Q: The target is a protease inhibitor protein from Cucumis, possibly just one domain of it, and the binder is an antibody Fv.

Target sequence: MAEESAQRKTRWPELVFVNFCTAARIIEKENPDVKAIKILVDSPRIQNFDISRVWVDCNIEERVVKVPSVG

Starting design: VH: QVQLVQSGAEVKKPGASVKVSCKASGYTSIAAFIHWVRQAPGQGLEWMGYIFFFDGDTSYHQNFKDRVTMTRDTSISTAYMELSRLRSDDTAVYYCAREAYDRELDERKIIWGQGTTVTVSS VL: DIVMSQSPSSLSASVGDRVTITCKSSQSLYLSGLGENLLAWYQQKPGKSPKLLIYWASTRQSGVPDRFSGSGSGTDFTLTISSLQPEDFATYYCQQMYNGYTFGQGTKLEIK

In silico complex, binder last:
């Protein structure tokens, strides 16, 4: 088992205002255990915690408008 | 500490183009916005646009959209702004400003270059 | 464009005075995803490049003296200098960072 991976990156404050495509590439490169999922800010979403998911809240122009984080 | 060093002053004739460089010195993350802002003599600050240094994505203010091109070279940590079809009212000091998240301070920072004077005269 | 209006355009004050400068935007600068108002305050001394003082309406940058504070929300914002010092002679600008990154016209602060 890969137990040495306890320090995976879980938060990307540097990506606020970055376009979604670029932000997603950076997120998935820096944490290969997650998928970056585009979602419109303030839209409803499933409320469970998912360690393999990063919601990337975007505006209509597809710019990141919330700090992406695992969950 | 990051510093931005811009290219030297330029004198141009109407109708020409100018290309200003902005080099980041010191260790810097490429997840950074490089803004270009100009200031005509005795006037306020006017935002022209930005380039995201990582992927080269740009956003231009409407007033400059058809005359400005922003580029970057990641290998030498340098951003460029080129303004074409110069007019006398383009005479200004042109600044670059780097906006990025500082992980050590847990804050976004904006630092400015020293400015480049561009004079457009016949 | 989001229009940024500063007032006053200039003022004179004495060392030790409390100074306020206001900035009004043509639309709200509040971004719900961040829970922040996307407005910055800058200081510019003659012949120098601008210096960031306040980020997102109220967050003082590291190294900025605590006599500088920012407040306000939505469309109305204030920069306060609680006890004016001789080195505070400058022009002050607000900038919206919500859409298009436009600046206010500036407020020139002169020390008597």
């Amino acid at each position: 088992m890969a137990e040495e991976s306890a320090q995976r990156k879980t938060r990307w404050p540097e990506l606020v205002f970055v376009n979604f495509c670029t932000a997603a590439r950076i997120i998935e490169k820096e944490n290969p255990d997650v998928k970056a999922i585009k979602i419109l800010v303030d839209s409803p979403r499933i409320q469970n915690f998912d360690i393999s998911r990063v919601w990337v809240d975007c505006n209509i122009e597809e710019r990141v408008v919330k700090v992406p984080s695992v969950g | 500490q990051v510093q931005l060093v811009q290219s030297g002053a330029e004198v141009k004739k109407p109708g020409a183009s100018v290309k200003v460089s902005c080099k980041a010195s010191g260790y810097t993350s490429i997840a950074a916005f490089i803004h270009w802002v100009r200031q005509a003599p005795g006037q306020g600050l006017e935002w022209m646009g930005y380039i995201f240094f990582f992927d080269g994505d740009t956003s231009y203010h409407q007033n400059f959209k058809d005359r400005v091109t922003m580029t970057r070279d990641t290998s030498i940590s340098t951003a460029y702004m080129e303004l074409s079809r110069l007019r006398s009212d383009d005479t200004a000091v042109y600044y670059c400003a780097r906006e990025a998240y500082d992980r050590e301070l847990d804050e976004r920072k904006i630092i400015w270059g020293q400015g480049t004077t561009v004079t457009v005269s016949s | 464009d989001i229009v940024m209006s500063q007032s006053p355009s200039s003022l004179s004050a004495s060392v030790g005075d409390r100074v306020t400068i206001t900035c009004k935007s043509s639309q709200s600068l509040y971004l719900s995803g961040l829970g922040e108002n996307l407005l910055a305050w800058y200081q510019q001394k003659p012949g120098k490049s601008p210096k960031l003082l306040i980020y997102w309406a109220s967050t003082r940058q590291s190294g900025v003296p605590d006599r500088f504070s920012g407040s306000g929300s939505g469309t109305d914002f204030t920069l306060t200098i609680s006890s004016l010092q001789p080195e505070d002679f400058a022009t002050y600008y607000c900038q919206q960072m919500y859409n298009g990154y436009t600046f206010g016209q500036g407020t020139k602060l002169e020390i008597k």

Where is the site?

A: It spans helix and loop residues, mainly from Lys9 to Ile26, along with Val41, Asp42 and the stretch around Val65. All structures and binding verdicts here are predictions from a modelled interface, not measurements. Antibody residues carry H: or L: for the heavy or light chain, target residues have no prefix, and numbering is sequential along each chain.

Q: With the starting design as the current lead, what does H:Asp55Thr do?

A: It is predicted to be harmful. This CDR-H2 aspartate hydrogen-bonds to Asn19 and Thr22 and rests against the latter. Threonine cannot be placed reliably, but its branched, neutral side chain may be unable to reproduce those bonds.

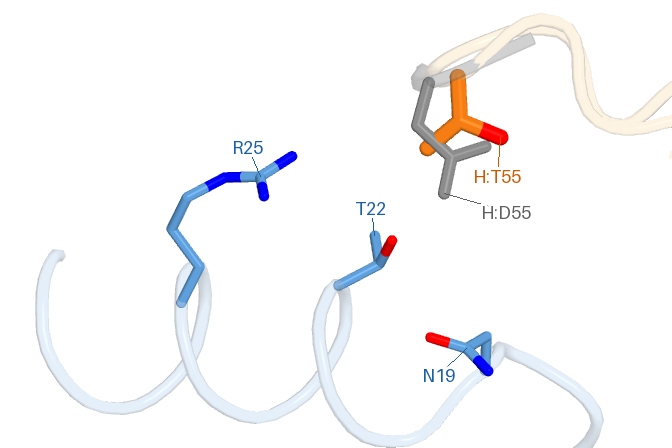
H:Asp55Thr, with the old side chain in gray, the new one in orange, and target residues Asn19, Thr22 and Arg25 in blue. Here and below, any dashes link polar atoms that lie close in one sampled model; the text goes by what most predictions agree on, which may be fewer bonds.

Q: What about L:Ser32Asn in CDR-L1?

A: The modelled interface deteriorates. Serine forms a hydrogen bond with Asp42. Asparagine's position is uncertain; it can also donate hydrogen bonds, so the shorter hydroxyl may simply suit the spacing better.

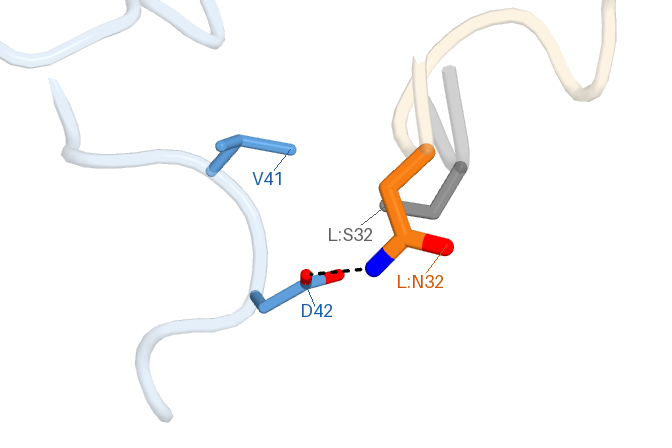
L:Ser32Asn beside target Val41 and Asp42.

Q: And H:Asp57Asn in CDR-H2?

A: It is predicted to be harmless, but brings no gain and is not kept. A salt bridge with Arg63 gives way to a glancing contact with Asn19, suggesting that this charge pair contributes little.

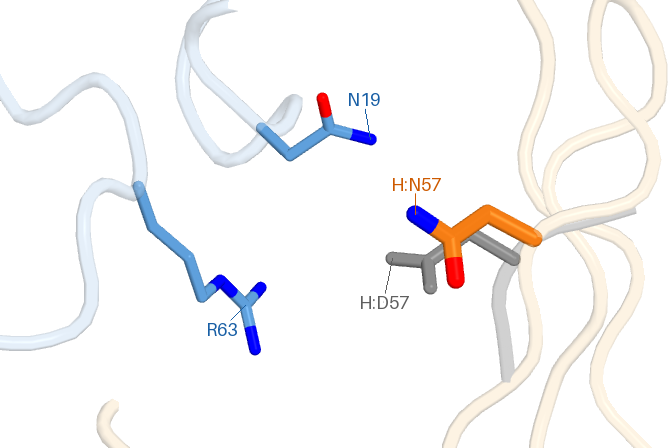
H:Asp57Asn with target Asn19 and Arg63.

Q: How does L:Trp56Leu fare in CDR-L2?

A: This mutant is expected to be a much weaker binder. Tryptophan lies against Phe17, while leucine has no dependable placement. The broad aromatic ring probably covers Phe17 in a way that a smaller aliphatic group cannot.

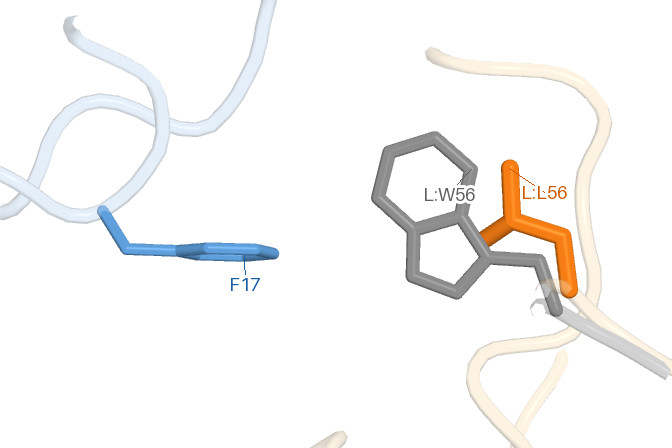
L:Trp56Leu laid onto the current lead's pose, with target Phe17.

Q: What happens with L:Gly33Gln in CDR-L1?

A: It is a poorer predicted binder. Glycine only grazes Val41, Val65 and Lys66. Glutamine settles against both valines, but L:Ser32 loses its bond to Asp42 and L:Leu34 its contact with Lys66. Making room for a side chain may displace the loop.

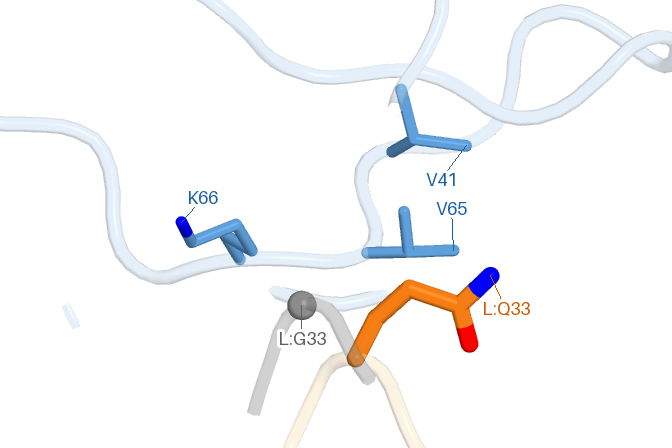
L:Gly33Gln near target Val41, Val65 and Lys66.

Q: What does H:Arg108Asn do in CDR-H3?

A: It is predicted to destabilize the complex severely. Arginine hydrogen-bonds to the backbone of Pro13. The mutant's geometry is unresolved, though asparagine is plausibly too short to reach this part of the target.

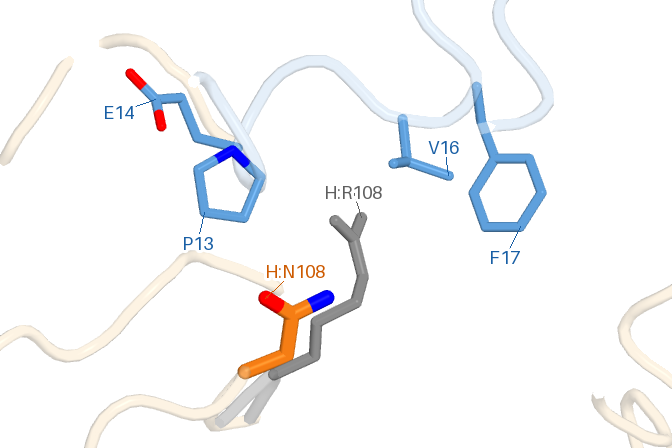
H:Arg108Asn laid onto the current lead's pose, with target Pro13, Glu14, Val16 and Phe17.

Q: And H:Phe33Lys in CDR-H1?

A: The modelled interface deteriorates sharply. Phenylalanine sits against Phe17 and Val18. Where lysine would lie is unclear, but replacing a ring with a charge at this hydrophobic patch is likely to be costly.

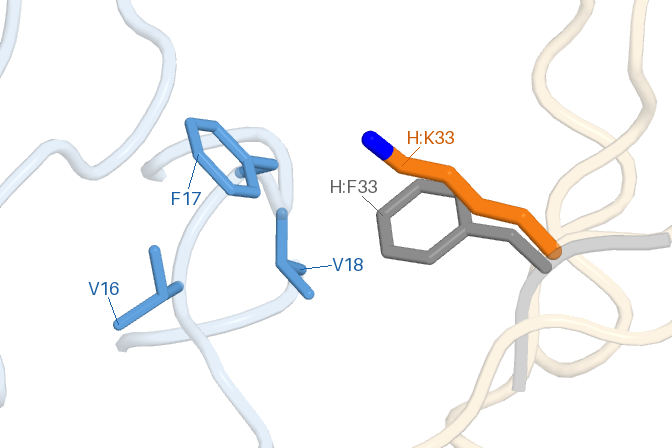
H:Phe33Lys with target Val16, Phe17 and Val18.

Q: How about H:Tyr101Ser in CDR-H3?

A: That change is predicted to be very harmful. Tyrosine leans on Pro13 and Glu14, and aromatic rings often pair well with proline. Serine has no trustworthy pose and presumably offers too little surface to replace it.

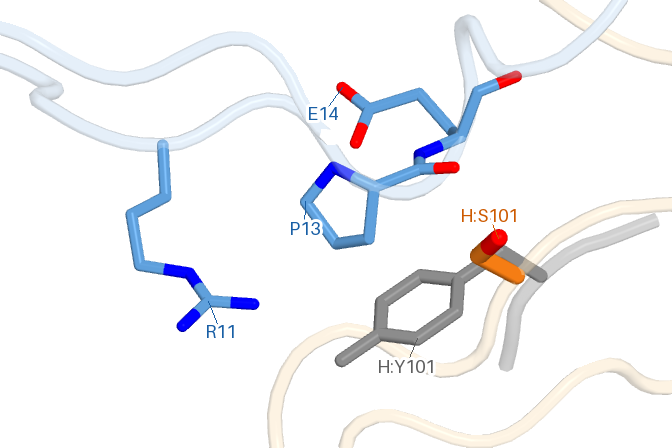
H:Tyr101Ser beside target Arg11, Pro13 and Glu14.

Q: What follows from H:Arg103Ser in the same loop?

A: It is predicted to be harmless, with no advantage, so the current lead stays. Arginine forms a salt bridge with Glu14 but also sits near the positive Lys9. Serine makes no lasting contact, and losing both an attraction and a repulsion may roughly cancel out.

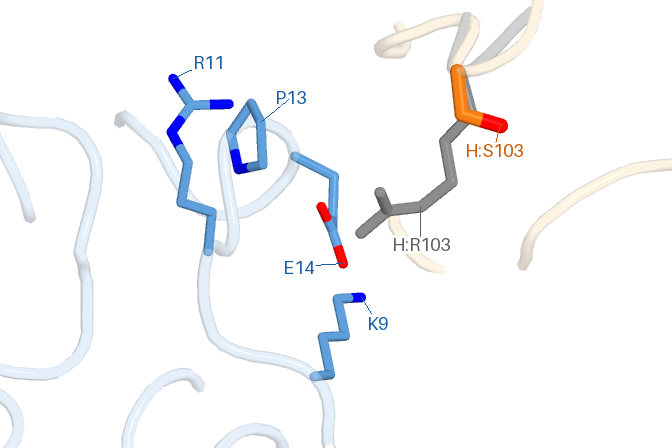
H:Arg103Ser with target Lys9, Arg11, Pro13 and Glu14.

Q: What about H:Ala31Val in CDR-H1?

A: The modelled interface improves, and this mutant becomes the current lead. Alanine only brushes Glu14, whereas valine fits against it. The extra methyl groups probably fill a small gap, since even glutamate has a nonpolar stretch to pack against.

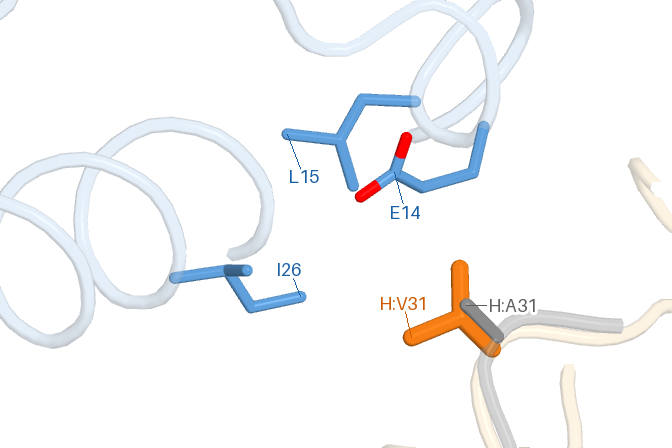
H:Ala31Val near target Glu14, Leu15 and Ile26.

Q: On that background, how does L:Leu38Phe fare in CDR-L1?

A: It is expected to be a weaker binder. Both side chains contact Phe17. Elsewhere, L:Leu34 gains a backbone-to-backbone hydrogen bond with Val65, while H:Asp55 loses its bond to Asn19. The larger ring may shift the antibody's seating, though this exchange does not clearly explain the result.

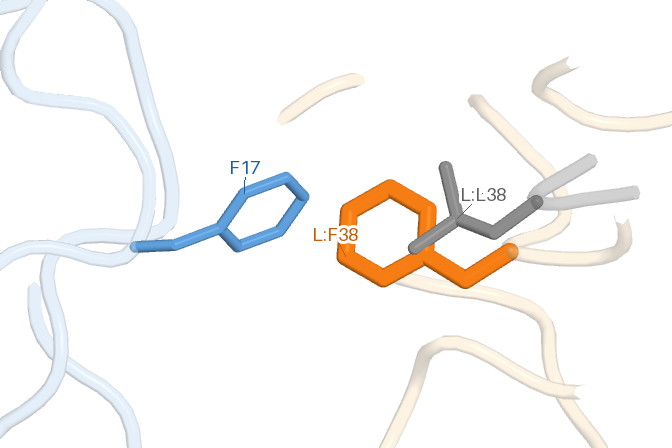
L:Leu38Phe beside target Phe17.

Q: What does H:Arg108Ala do?

A: It is predicted to destabilize the complex. In the current lead, this arginine rests on Phe17. Alanine keeps no consistent contact with the target, and L:Leu34 also loses its packing against Lys66. As with asparagine, insufficient reach is a plausible cause.

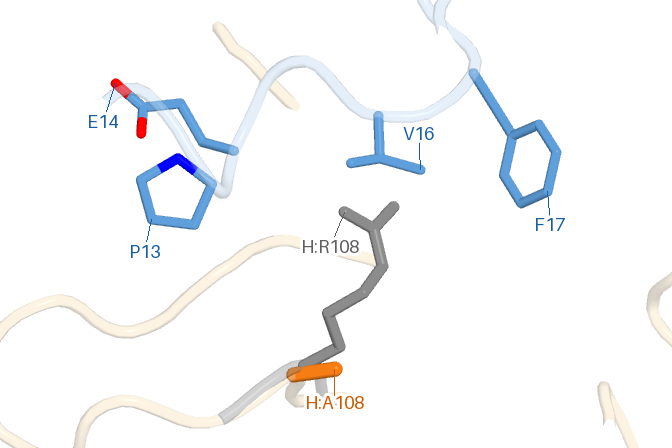
H:Arg108Ala with target Pro13, Glu14, Val16 and Phe17.

Q: And H:Arg108Trp?

A: This is a better predicted binder and becomes the current lead, retaining H:Val31. Tryptophan lies against Glu14 where arginine lay against Phe17, and L:Leu34 loses its contact with Val65. Taken with the asparagine and alanine mutants, this suggests that the position needs bulk and reach more than positive charge.

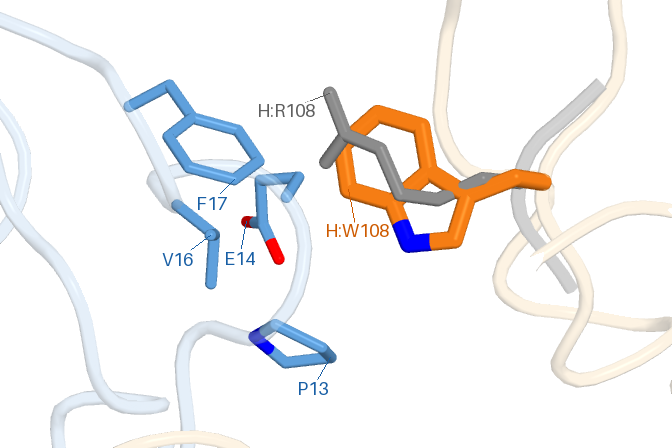
H:Arg108Trp with target Pro13, Glu14, Val16 and Phe17.

Q: What happens with H:Glu99Phe, also in CDR-H3?

A: It is predicted to be helpful and joins the two retained changes in the current lead. Glutamate has no persistent target contact, while phenylalanine meets Phe17. H:Trp108 now reaches Phe17 too, although L:Leu31 loses it. Exchanging a charge for a ring probably gives Phe17 a better hydrophobic enclosure.

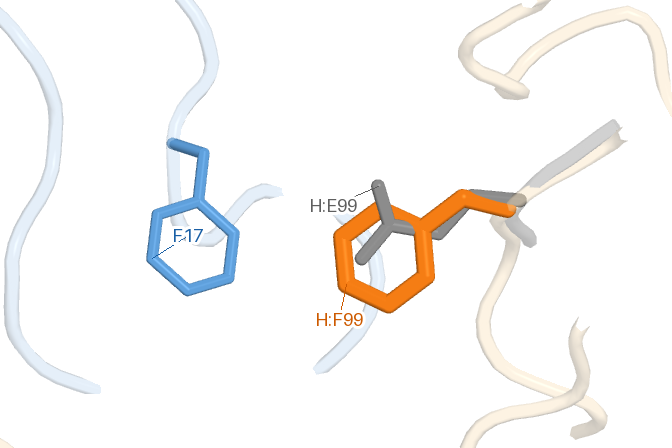
H:Glu99Phe beside target Phe17.

Q: How about L:Gly33Ile?

A: It is a far poorer predicted binder. In place of glycine's faint contacts, isoleucine presses against the target's Val41, Asp57, Val65 and Lys66, yet the bond from L:Ser32 to Asp42 disappears, as it does with glutamine. Glycine's small size or backbone freedom seems to matter more than added packing.

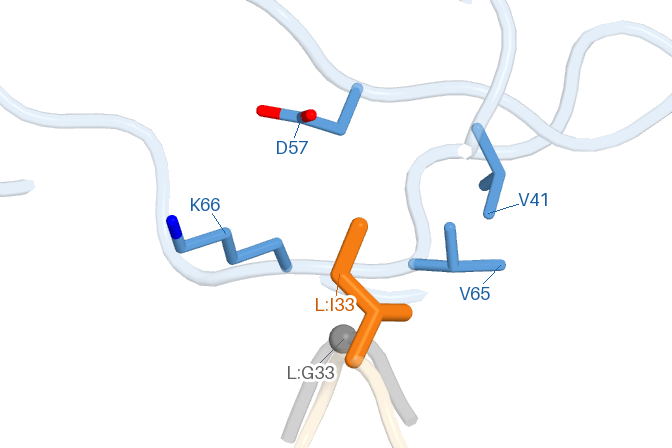
L:Gly33Ile among target Val41, Asp57, Val65 and Lys66.

Q: What does H:Phe54Val do in CDR-H2?

A: The modelled interface holds about level, so the current lead is unchanged. Valine contacts the helical residues Thr22 and Ile26, as phenylalanine does, and H:Asp57 gains a hydrogen bond to Asn19. A smaller hydrophobic group appears sufficient here.

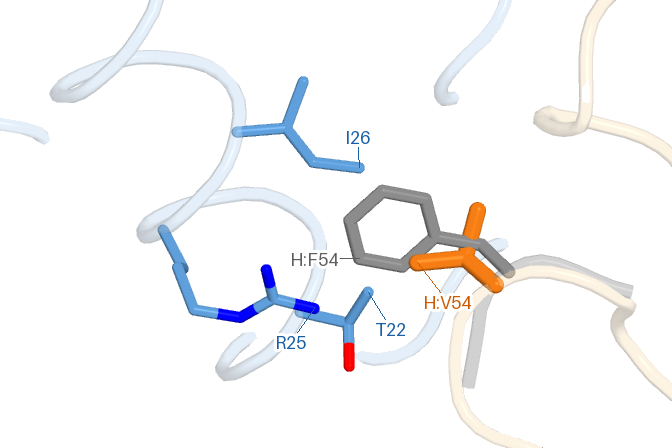
H:Phe54Val near target Thr22, Arg25 and Ile26.

Q: Which design ranks highest overall?

A: The one carrying H:Ala31Val + H:Glu99Phe + H:Arg108Trp. It is expected to be a much stronger binder than the starting design, and its interface is modelled with confidence.

Its sequence: VH: QVQLVQSGAEVKKPGASVKVSCKASGYTSIVAFIHWVRQAPGQGLEWMGYIFFFDGDTSYHQNFKDRVTMTRDTSISTAYMELSRLRSDDTAVYYCARFAYDRELDEWKIIWGQGTTVTVSS VL: DIVMSQSPSSLSASVGDRVTITCKSSQSLYLSGLGENLLAWYQQKPGKSPKLLIYWASTRQSGVPDRFSGSGSGTDFTLTISSLQPEDFATYYCQQMYNGYTFGQGTKLEIK

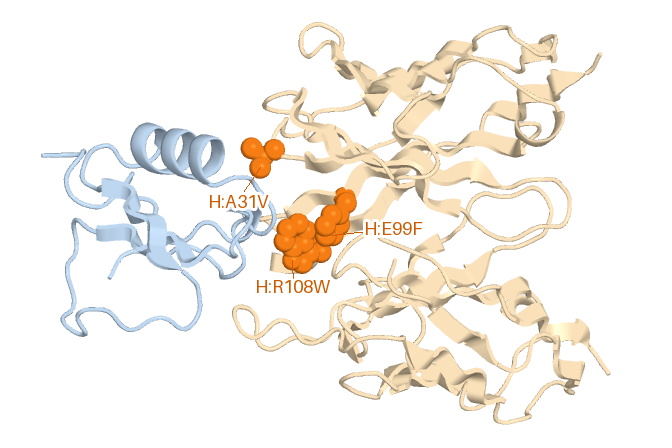
The whole final complex, with the target in pale blue, the binder in pale orange, and side chains that differ from the start as orange spheres.

Q: What does this target want from a binder?

A: Above all, the predictions favor a hydrophobic, largely aromatic enclosure for Phe17 and Val18. H:Phe33, H:Phe99, H:Trp108 and L:Trp56 contribute, along with the untested H:Phe52 and with L:Leu38, where leucine is preferred to phenylalanine. Around Pro13 and Glu14, they favor packing from H:Tyr101, H:Val31 and a large side chain at H:108. They also favor keeping the short polar side chains of H:Asp55, bonded to Asn19 and Thr22, and L:Ser32, bonded to Asp42.

The salt bridges from H:Asp57 and H:Arg103 each look dispensable, and H:Phe54 tolerates valine. The predictions argue against putting a charge at H:33, shrinking L:Trp56, H:Tyr101 or the residue at H:108, and adding bulk at L:Gly33, where extra contacts come with the loss of a neighboring hydrogen bond.